Target, a sigma-70 family RNA polymerase sigma factor from Eubacteriales (possibly a single domain): MKNETLEKDCFRFTEKLLYNYREMDSHIETKKHLLKQVKAEDYITVRAITYDDIKVSPTYKISNAVRDGVIDLVKVVQEVEIDLYHETSLKKKLDKAINNLNPIRKKIIELRYIDEMGWTEMAQELYHDEKTLRKYKNQAVKSIAVELFGSKVFKEEEPNLFDMMII

Starting design, an 82-residue minibinder: SARVKLMSLLFEYTDKLDDIDIDDSEGFEKELEEIAKEFKEDLRDLAKESGNFEDARFFSHLFHFGYPQIRYKYEKKREKKQ

Predicted starting complex, target first:
């Protein structure tokens, strides 16, 4: 019912994160480079990089636009810093969850979701049939999702002794 | 249950992000900002009710995974129209 729906949503969200792992990495690196350029160069260079299709104002408009551009630049930098903080924090959690997998499960996640290798090639590389690899993939994704969302979402299970003690 | 409520909120609002019309250049920024504002307000309210600020912080991180991604798709589409 509601727990099964939520469990399915957690699994699918985890897959979404894994499929977009390289994109997340790319966005983080882009934001880091942008912020480094701000520290090394003046704000006008950062403005040009951030808004590629925005042309530098003609000379006769520059005095008014510089003050407005400085205000806009500060807002853009703050937004980039907030986004970078959130994406970096999420990537750290995701990396920890992936690194907690046993070696075969970790390799499957890396090959299938991050490198986007086909199942036939993976079977050859890992010396397993495709059906077994898909089973291991599901187990790996569930393990990552448990690390991110908690085990109670995936099971309406009876508490073990430890859970009863901490509840 | 508090954690479940926070998760349900996250999935509700990430669905809203996915539904934004990236072709609507006039309405995109307003709708994106409204969704983010509503999420933050609802997230804060649930966290205050339960005291579960640690989970609220984590789910805020997950929401912000989708926010820059949809903005990136919007900006890429605008570039192609030029």
């Amino acid at each position: 019912m509601k727990n099964e729906t939520l469990e399915k949503d957690c699994f699918r969200f985890t897959e979404k994160l894994l499929y977009n792992y390289r994109e997340m990495d790319s966005h983080i690196e882009t934001k880091k480079h942008l912020l480094k350029q701000v520290k090394a160069e003046d704000y006008i260079t950062v403005r040009a990089i951030t808004y590629d299709d925005i042309k530098v104002s003609p000379t006769y408009k520059i005095s008014n636009a510089v003050r407005d551009g400085v205000i806009d630049l500060v807002k853009v930098v703050q937004e980039v810093e907030i986004d970078l903080y959130h994406e970096t924090s999420l990537k750290k959690k995701l990396d920890k969850a992936i690194n907690n997998l046993n070696p075969i499960r970790k390799k499957i996640i890396e090959l299938r979701y991050i490198d986007e290798m086909g199942w036939t090639e993976m079977a050859q590389e890992l010396y397993h049939d495709e059906k077994t690899l898909r089973k291991y993939k599901n187990q790996a994704v569930k393990s990552i999702a448990v690390e991110l969302f908690g085990s109670k979402v995936f099971k309406e299970e009876e508490p073990n002794l430890f859970d009863m003690m901490i509840i | 249950s508090a954690r479940v409520k926070l998760m349900s909120l996250l999935f509700e609002y990430t669905d809203k992000l996915d539904d934004i019309d990236i072709d609507d250049s006039e309405g995109f920024e307003k709708e994106l900002e409204e969704i983010a504002k509503e999420f933050k307000e609802d997230l804060r309210d649930l966290a205050k009710e339960s005291g579960n600020f640690e989970d609220a912080r984590f789910f805020s991180h997950l929401f912000h995974f989708g926010y820059p991604q949809i903005r990136y798709k919007y900006e890429k589409k605008r570039e192609k129209k030029q």

The site was a largely helical surface where target L6, F13, L17, L90, L148 and F149 offered hydrophobic packing, alongside the more polar K16, H86 and K93. The binder met it with helices 1 and 3. All structures, and all judgments of whether binding rose, fell or held, were computed rather than measured.

## Round 1: L10->F

Binder L10, in helix 1, grazed target F149. With L10->F, the binder ended up with worse predicted binding than the starting design. No reliable pose emerged to explain why, and leucine stayed.

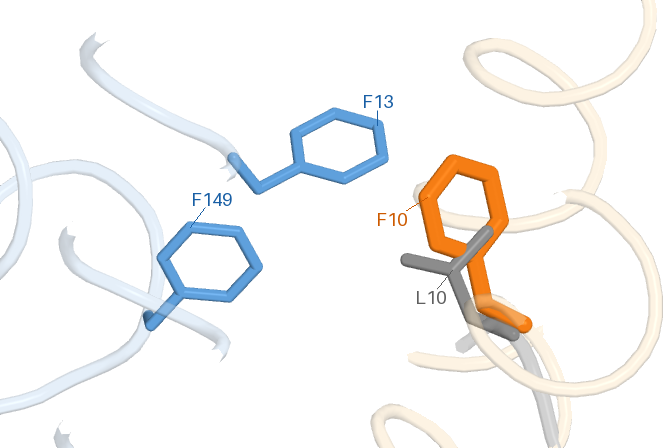
L10->F overlaid on the earlier pose near target F13 and F149, with the old side chain gray, the new one orange and target residues blue. Here and below, any dashes link polar atoms that lie close in one sampled model; a bond that most other predictions lack is treated as absent in the text.

## Round 2: R3->H

Binder R3, in helix 1, packed against target F149 and hydrogen-bonded to the backbone of L148 and F149. When R3->H was introduced, predicted binding declined, so the starting design stood. The pose was uncertain, but the shorter histidine may have lacked arginine's reach.

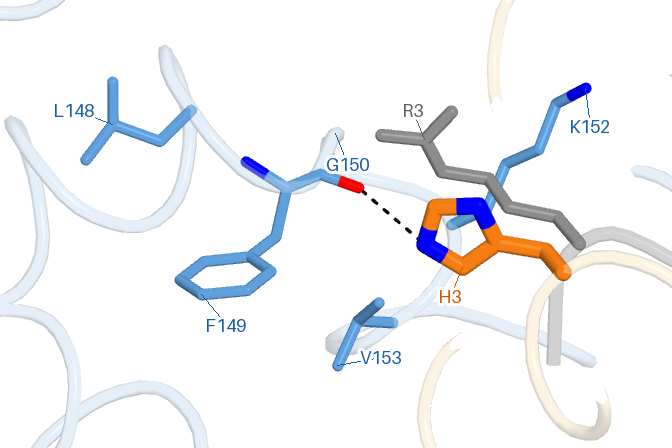
R3->H with target L148, F149 and K152.

## Round 3: R3->H, S8->K, K76->R

Binder R3 held the target backbone as before, S8 in helix 1 brushed target L6, and K76 in helix 3 made no lasting contact. The predicted affinity with R3->H, S8->K and K76->R exceeded that of the starting design, and all three were carried forward.

Binder H3 kept only the hydrogen bond to the target F149 backbone, K8 and R76 added no contacts, and F58 gained packing against target L90. Since R3->H alone had fared worse, its companions probably mattered, though the contacts did not show how.

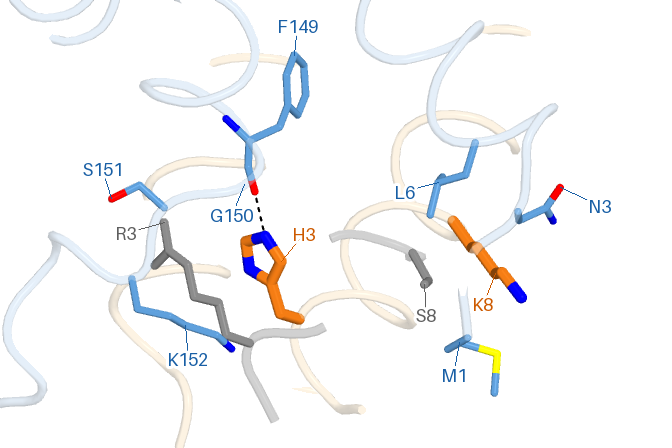
R3->H and S8->K with target L6, F149 and K152.

## Round 4: L10->E

Binder L10 lay at the edge of target F149. With L10->E, predicted binding went down sharply, and the change was dropped. No dependable pose was found; a carboxylate beside this hydrophobic patch would probably lose water without gaining a partner.

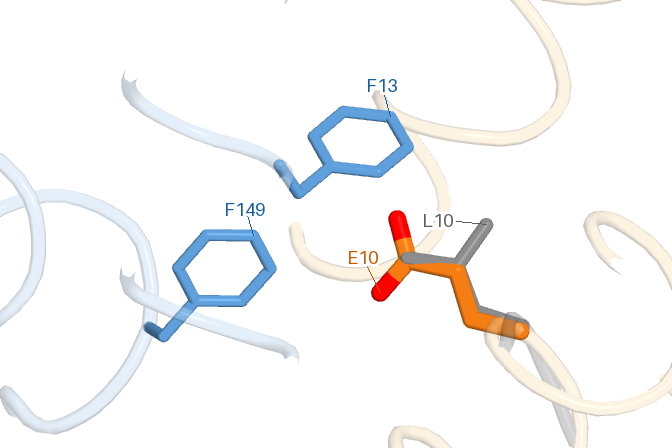
L10->E overlaid on the earlier pose near target F13 and F149.

## Round 5: H3->W, F11->M, H61->N

Binder H3 bonded to the target F149 backbone, and F11 in helix 1 lay against target L6, D9, C10, F13 and F149. Binder H61, in helix 3, touched target Y85, H86 and S89 and hydrogen-bonded to H86. Together, H3->W, F11->M and H61->N made predicted binding much weaker and were discarded. The pose was unresolved, and no single change could be blamed.

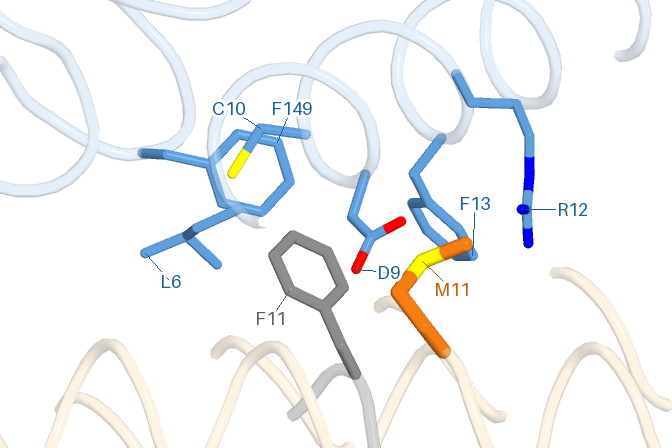
F11->M with target L6, D9, C10, F13 and F149.

## Round 6: L62->Y

Binder L62, in helix 3, nestled against target F13, L90 and F149. For this binder, L62->Y hindered predicted binding and was not kept. Tyrosine retained those contacts and hydrogen-bonded to the target L148 backbone, but the pose moved. Accommodating the ring may have cost more than the bond returned.

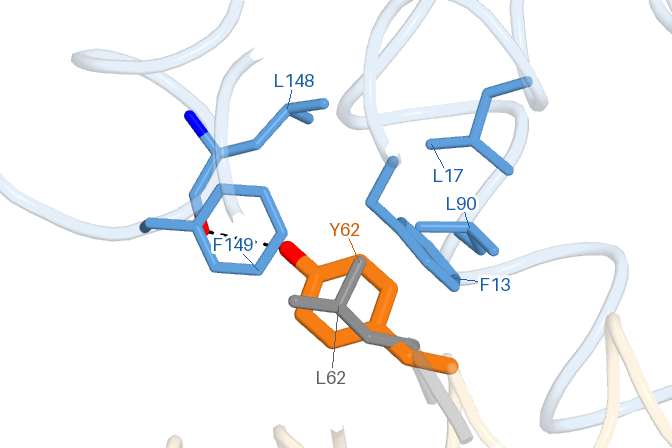
L62->Y with target F13, L90, L148 and F149.

## Round 7: L10->F

Binder L10, with its light touch on target F149, was revisited in the round 3 design. With L10->F, the binder ended up with better predicted binding, and this became the best design so far.

The ring packed against target F13. Binder M7 gained target C10 and binder F58 traded target L90 for F149, while binder F11 lost target L6. Aromatic packing plausibly helped, but given round 1, the benefit apparently depended on the surrounding sequence.

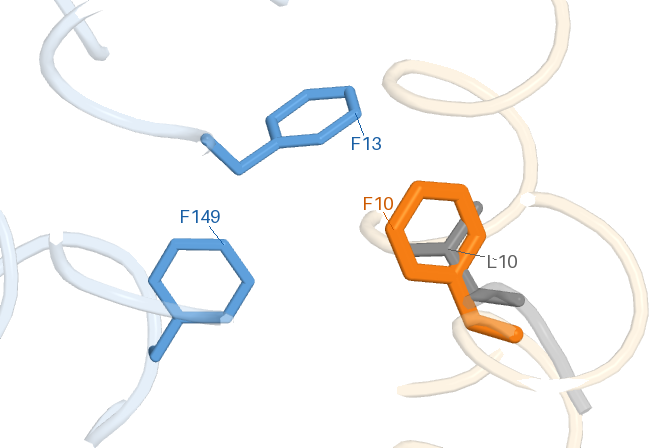
L10->F with target F13 and F149.

## Round 8: V4->W

Binder V4, in helix 1, only skimmed target L6. When V4->W was introduced into the best design so far, predicted binding declined steeply, so valine stayed. The variant could not be placed with confidence; the indole may have been too bulky here.

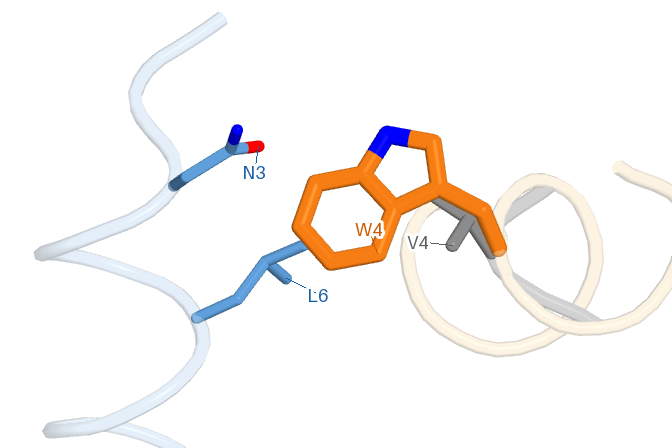
V4->W overlaid on the earlier pose near target N3 and L6.

## Round 9: K8->R, F53->K

Binder K8 rested on target L6, and binder F53, in helix 3, on target P159. The predicted affinity with K8->R and F53->K trailed that of the best design so far, and neither was kept.

The pose shifted. Binder R8 touched target L6 and K2, bringing positive charges together, while binder K53 lost steady contact. Repulsion, lost packing or both could have been responsible.

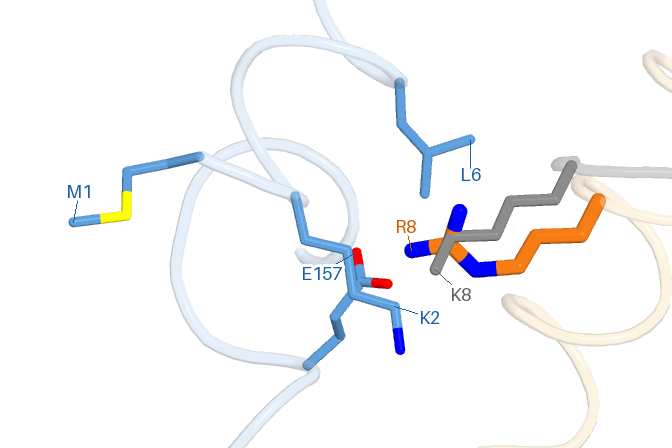
K8->R with target K2 and L6.

## Round 10: P68->Q

Binder P68, in helix 3, had no persistent target contact. With P68->Q, predicted binding went up greatly, giving a new best design so far.

Glutamine hydrogen-bonded to target D83 and E87. As the pose adjusted, binder F11 regained target L6 and binder F58 left target F149. The amide suited these acidic partners, and removing proline, which cannot donate a backbone hydrogen bond, may also have regularized the helix.

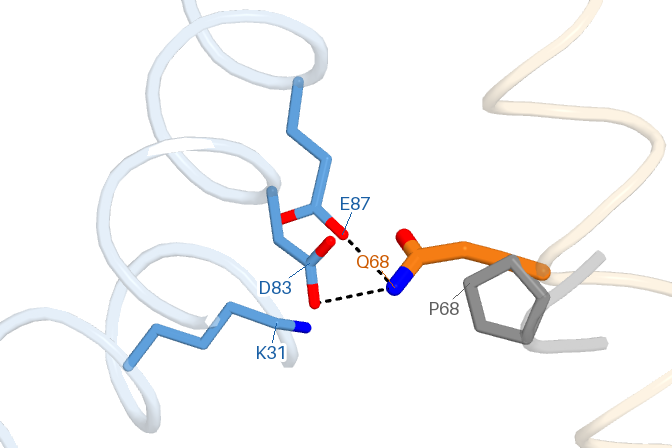
P68->Q with target K31, D83 and E87.

## Round 11: F11->Y, F58->Y

Binder F11 covered the patch around target C10, F13 and F149, while binder F58, in helix 3, leaned on target K93 and L148. F11->Y with F58->Y made predicted binding far weaker, and both were dropped. No trustworthy pose resulted. A hydroxyl buried without a partner could have been costly at either position.

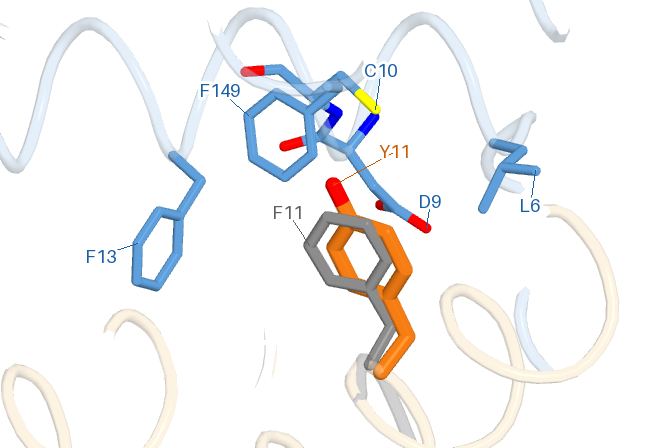
F11->Y overlaid on the earlier pose near target C10, F13 and F149.

## Round 12: S60->A

Binder S60, in helix 3, had only glancing contact with target H86. S60->A was about neutral for predicted binding and was not adopted. Alanine brushed the same residue, suggesting the hydroxyl contributed little. Binder Q68 lost its hydrogen bond to target E87 at no evident cost.

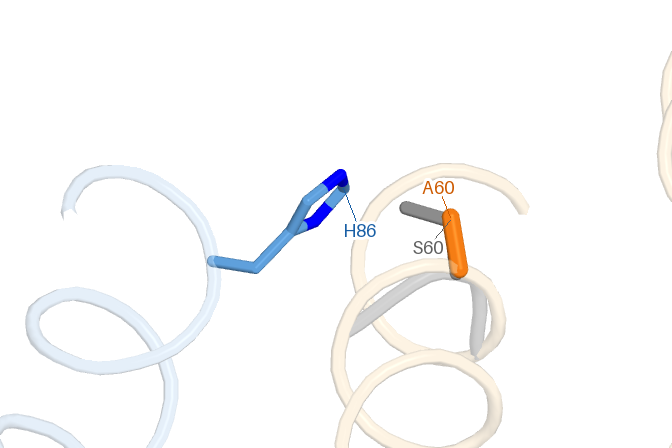
S60->A with target H86.

## Round 13: M7->D, D15->K, F65->M

In helix 1, binder M7 packed against target L6, C10, F149 and V153, while binder D15 had no regular partner. Binder F65, in helix 3, lay among target F13, K16, L17, N20, M24 and L90. With M7->D, D15->K and F65->M, the binder ended up with much worse predicted binding, and none was kept.

There was no reliable pose. Burying an aspartate and removing a well-packed ring were both plausible causes, but they were not tested separately.

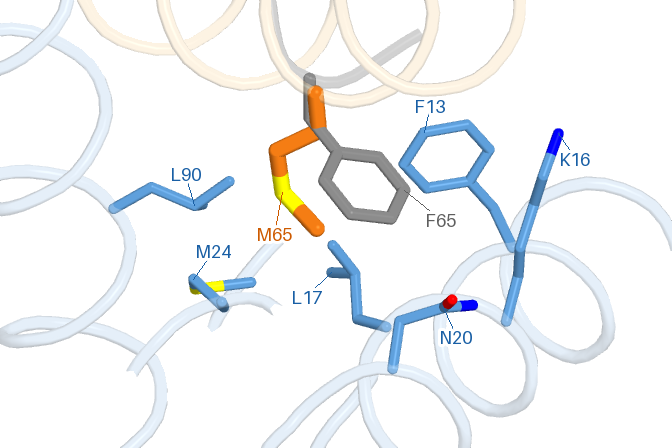
F65->M overlaid on the earlier pose near target F13, L17, M24 and L90.

## Round 14: F11->I

Binder F11 spanned target L6, D9, C10, F13 and F149. When F11->I was introduced, predicted binding declined drastically, so phenylalanine stayed.

Isoleucine reached only target D9, although binder F58 picked up target F149. Hydrophobicity alone was apparently insufficient, and the ring's breadth probably mattered. This also made position 11 a suspect in rounds 5 and 11.

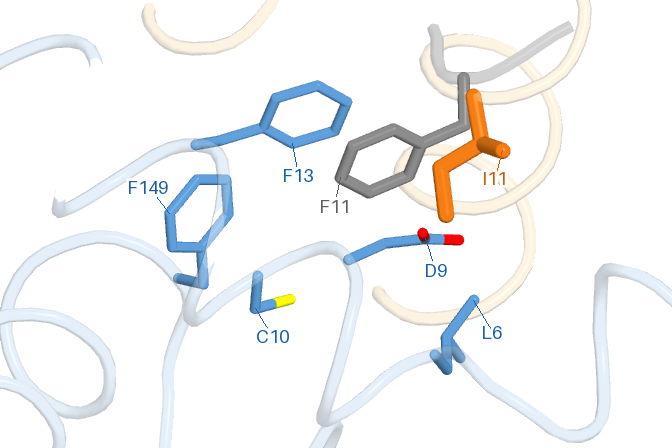
F11->I with target L6, D9, C10, F13 and F149.

## Round 15: M7->V, T14->V

Binder M7 touched target L6, C10, F149 and V153, and binder T14, in helix 1, grazed target F13. The predicted affinity with M7->V and T14->V exceeded that of the best design so far, and both were carried forward.

Binder V7 kept only target L6 and V153, and V14 still just brushed target F13. Binder F10 gained target F149, while binder F11 lost target L6. A smaller residue 7 may have made room for the ring at 10, or valine may have suited position 14 better than polar threonine; neither change was isolated.

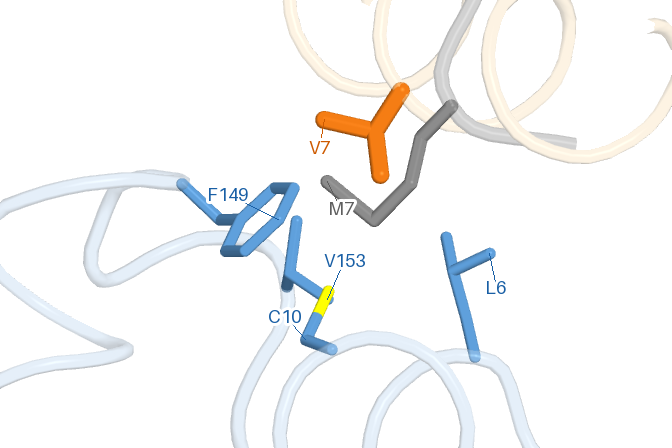
M7->V with target L6, C10, F149 and V153.

## Round 16: L62->Y

Binder L62 now packed against target L90 and F149. With L62->Y, predicted binding stayed roughly level, and leucine was retained.

Tyrosine added packing with target F13 and L148 and again bonded to the L148 backbone. Binder V7 gained target F149, but binder F58 lost target L90 and L148. As in round 6, the extra bond brought no net benefit, perhaps because fitting the ring disturbed its neighbors.

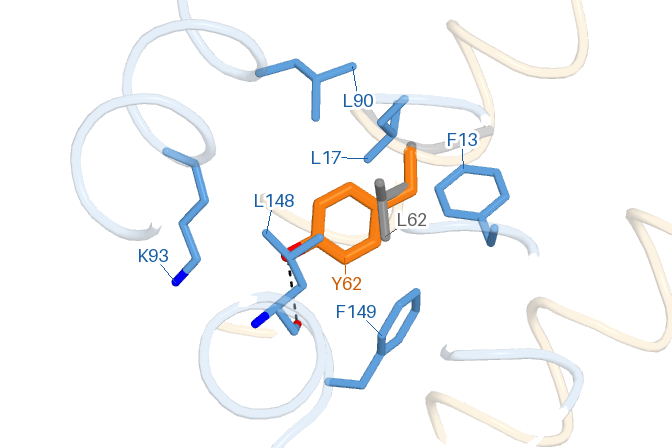
L62->Y with target F13, L90, L148 and F149.

## Round 17: R76->K

Binder R76 had no stable target contact. R76->K made predicted binding essentially no different, and arginine stayed. Lysine also found no partner, suggesting that the choice between these basic residues mattered little in this design.

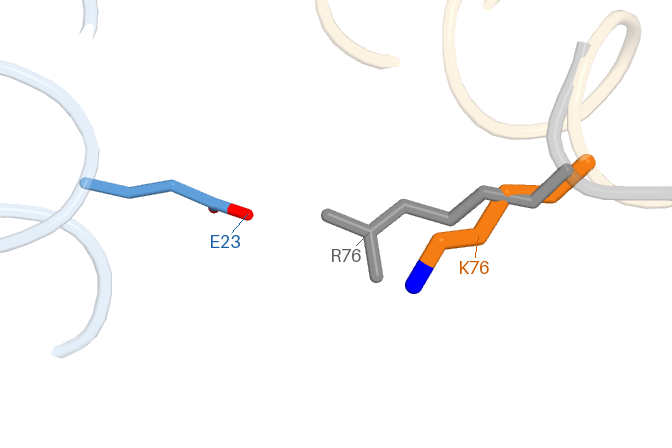
R76->K with target E23.

## Round 18: F58->N

Binder F58 rested against target L90, K93 and L148. F58->N was approximately neutral for predicted binding and was not adopted.

Asparagine touched only target K93, while binder H3 gained packing with target K152. The ring seemed dispensable here, which pointed further toward F11->Y as the problem in round 11.

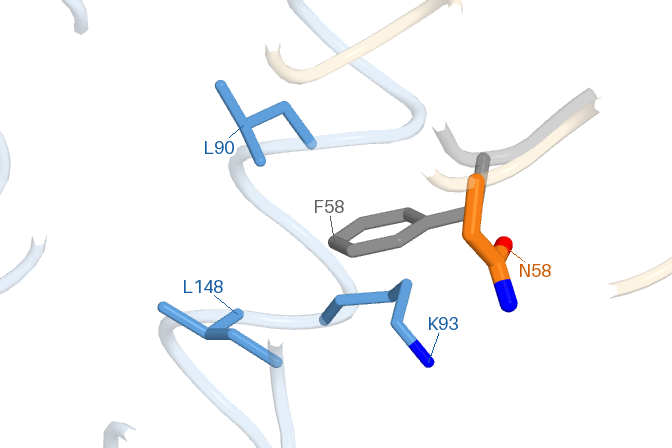
F58->N with target L90, K93 and L148.

## The final design

The best design overall came from round 15 and carried R3->H, M7->V, S8->K, L10->F, T14->V, P68->Q and K76->R. Its predicted binding was far better than the starting design's, with a confidently modelled interface.

Final sequence: SAHVKLVKLFFEYVDKLDDIDIDDSEGFEKELEEIAKEFKEDLRDLAKESGNFEDARFFSHLFHFGYQQIRYKYERKREKKQ

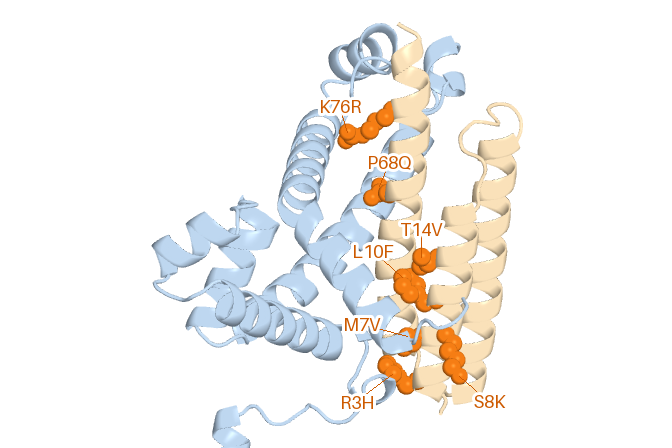
The final complex, with the target pale blue, the binder pale orange and side chains that differ from the start as orange spheres.

## What the target wants

The predictions favored hydrophobic cover over target F13, L90 and F149. Binder position 11 called for phenylalanine, and phenylalanine at 10 helped once the round 3 changes were present. Leucine sufficed at binder 62, and valine at 7 did well together with valine at 14. Binder F59 and F65 also packed into this surface, though neither was tested alone.

Around that core, the predictions favored polar partners, above all glutamine in place of proline at binder 68, facing target D83 and E87. In the final model, binder H3 hydrogen-bonded to the target F149 backbone, and binder H61, H64 and Y72 to target H86, D83 and H27, respectively. Binder positions 58, 60 and 76 tolerated the single substitutions tried.

The predictions disfavored tryptophan at binder 4, glutamate at 10 and isoleucine at 11, and gave no reason to use tyrosine at 62. With less certainty, they also argued against other replacements at 11, an acid at 7, losing the ring at 53 or 65, and placing arginine next to target K2.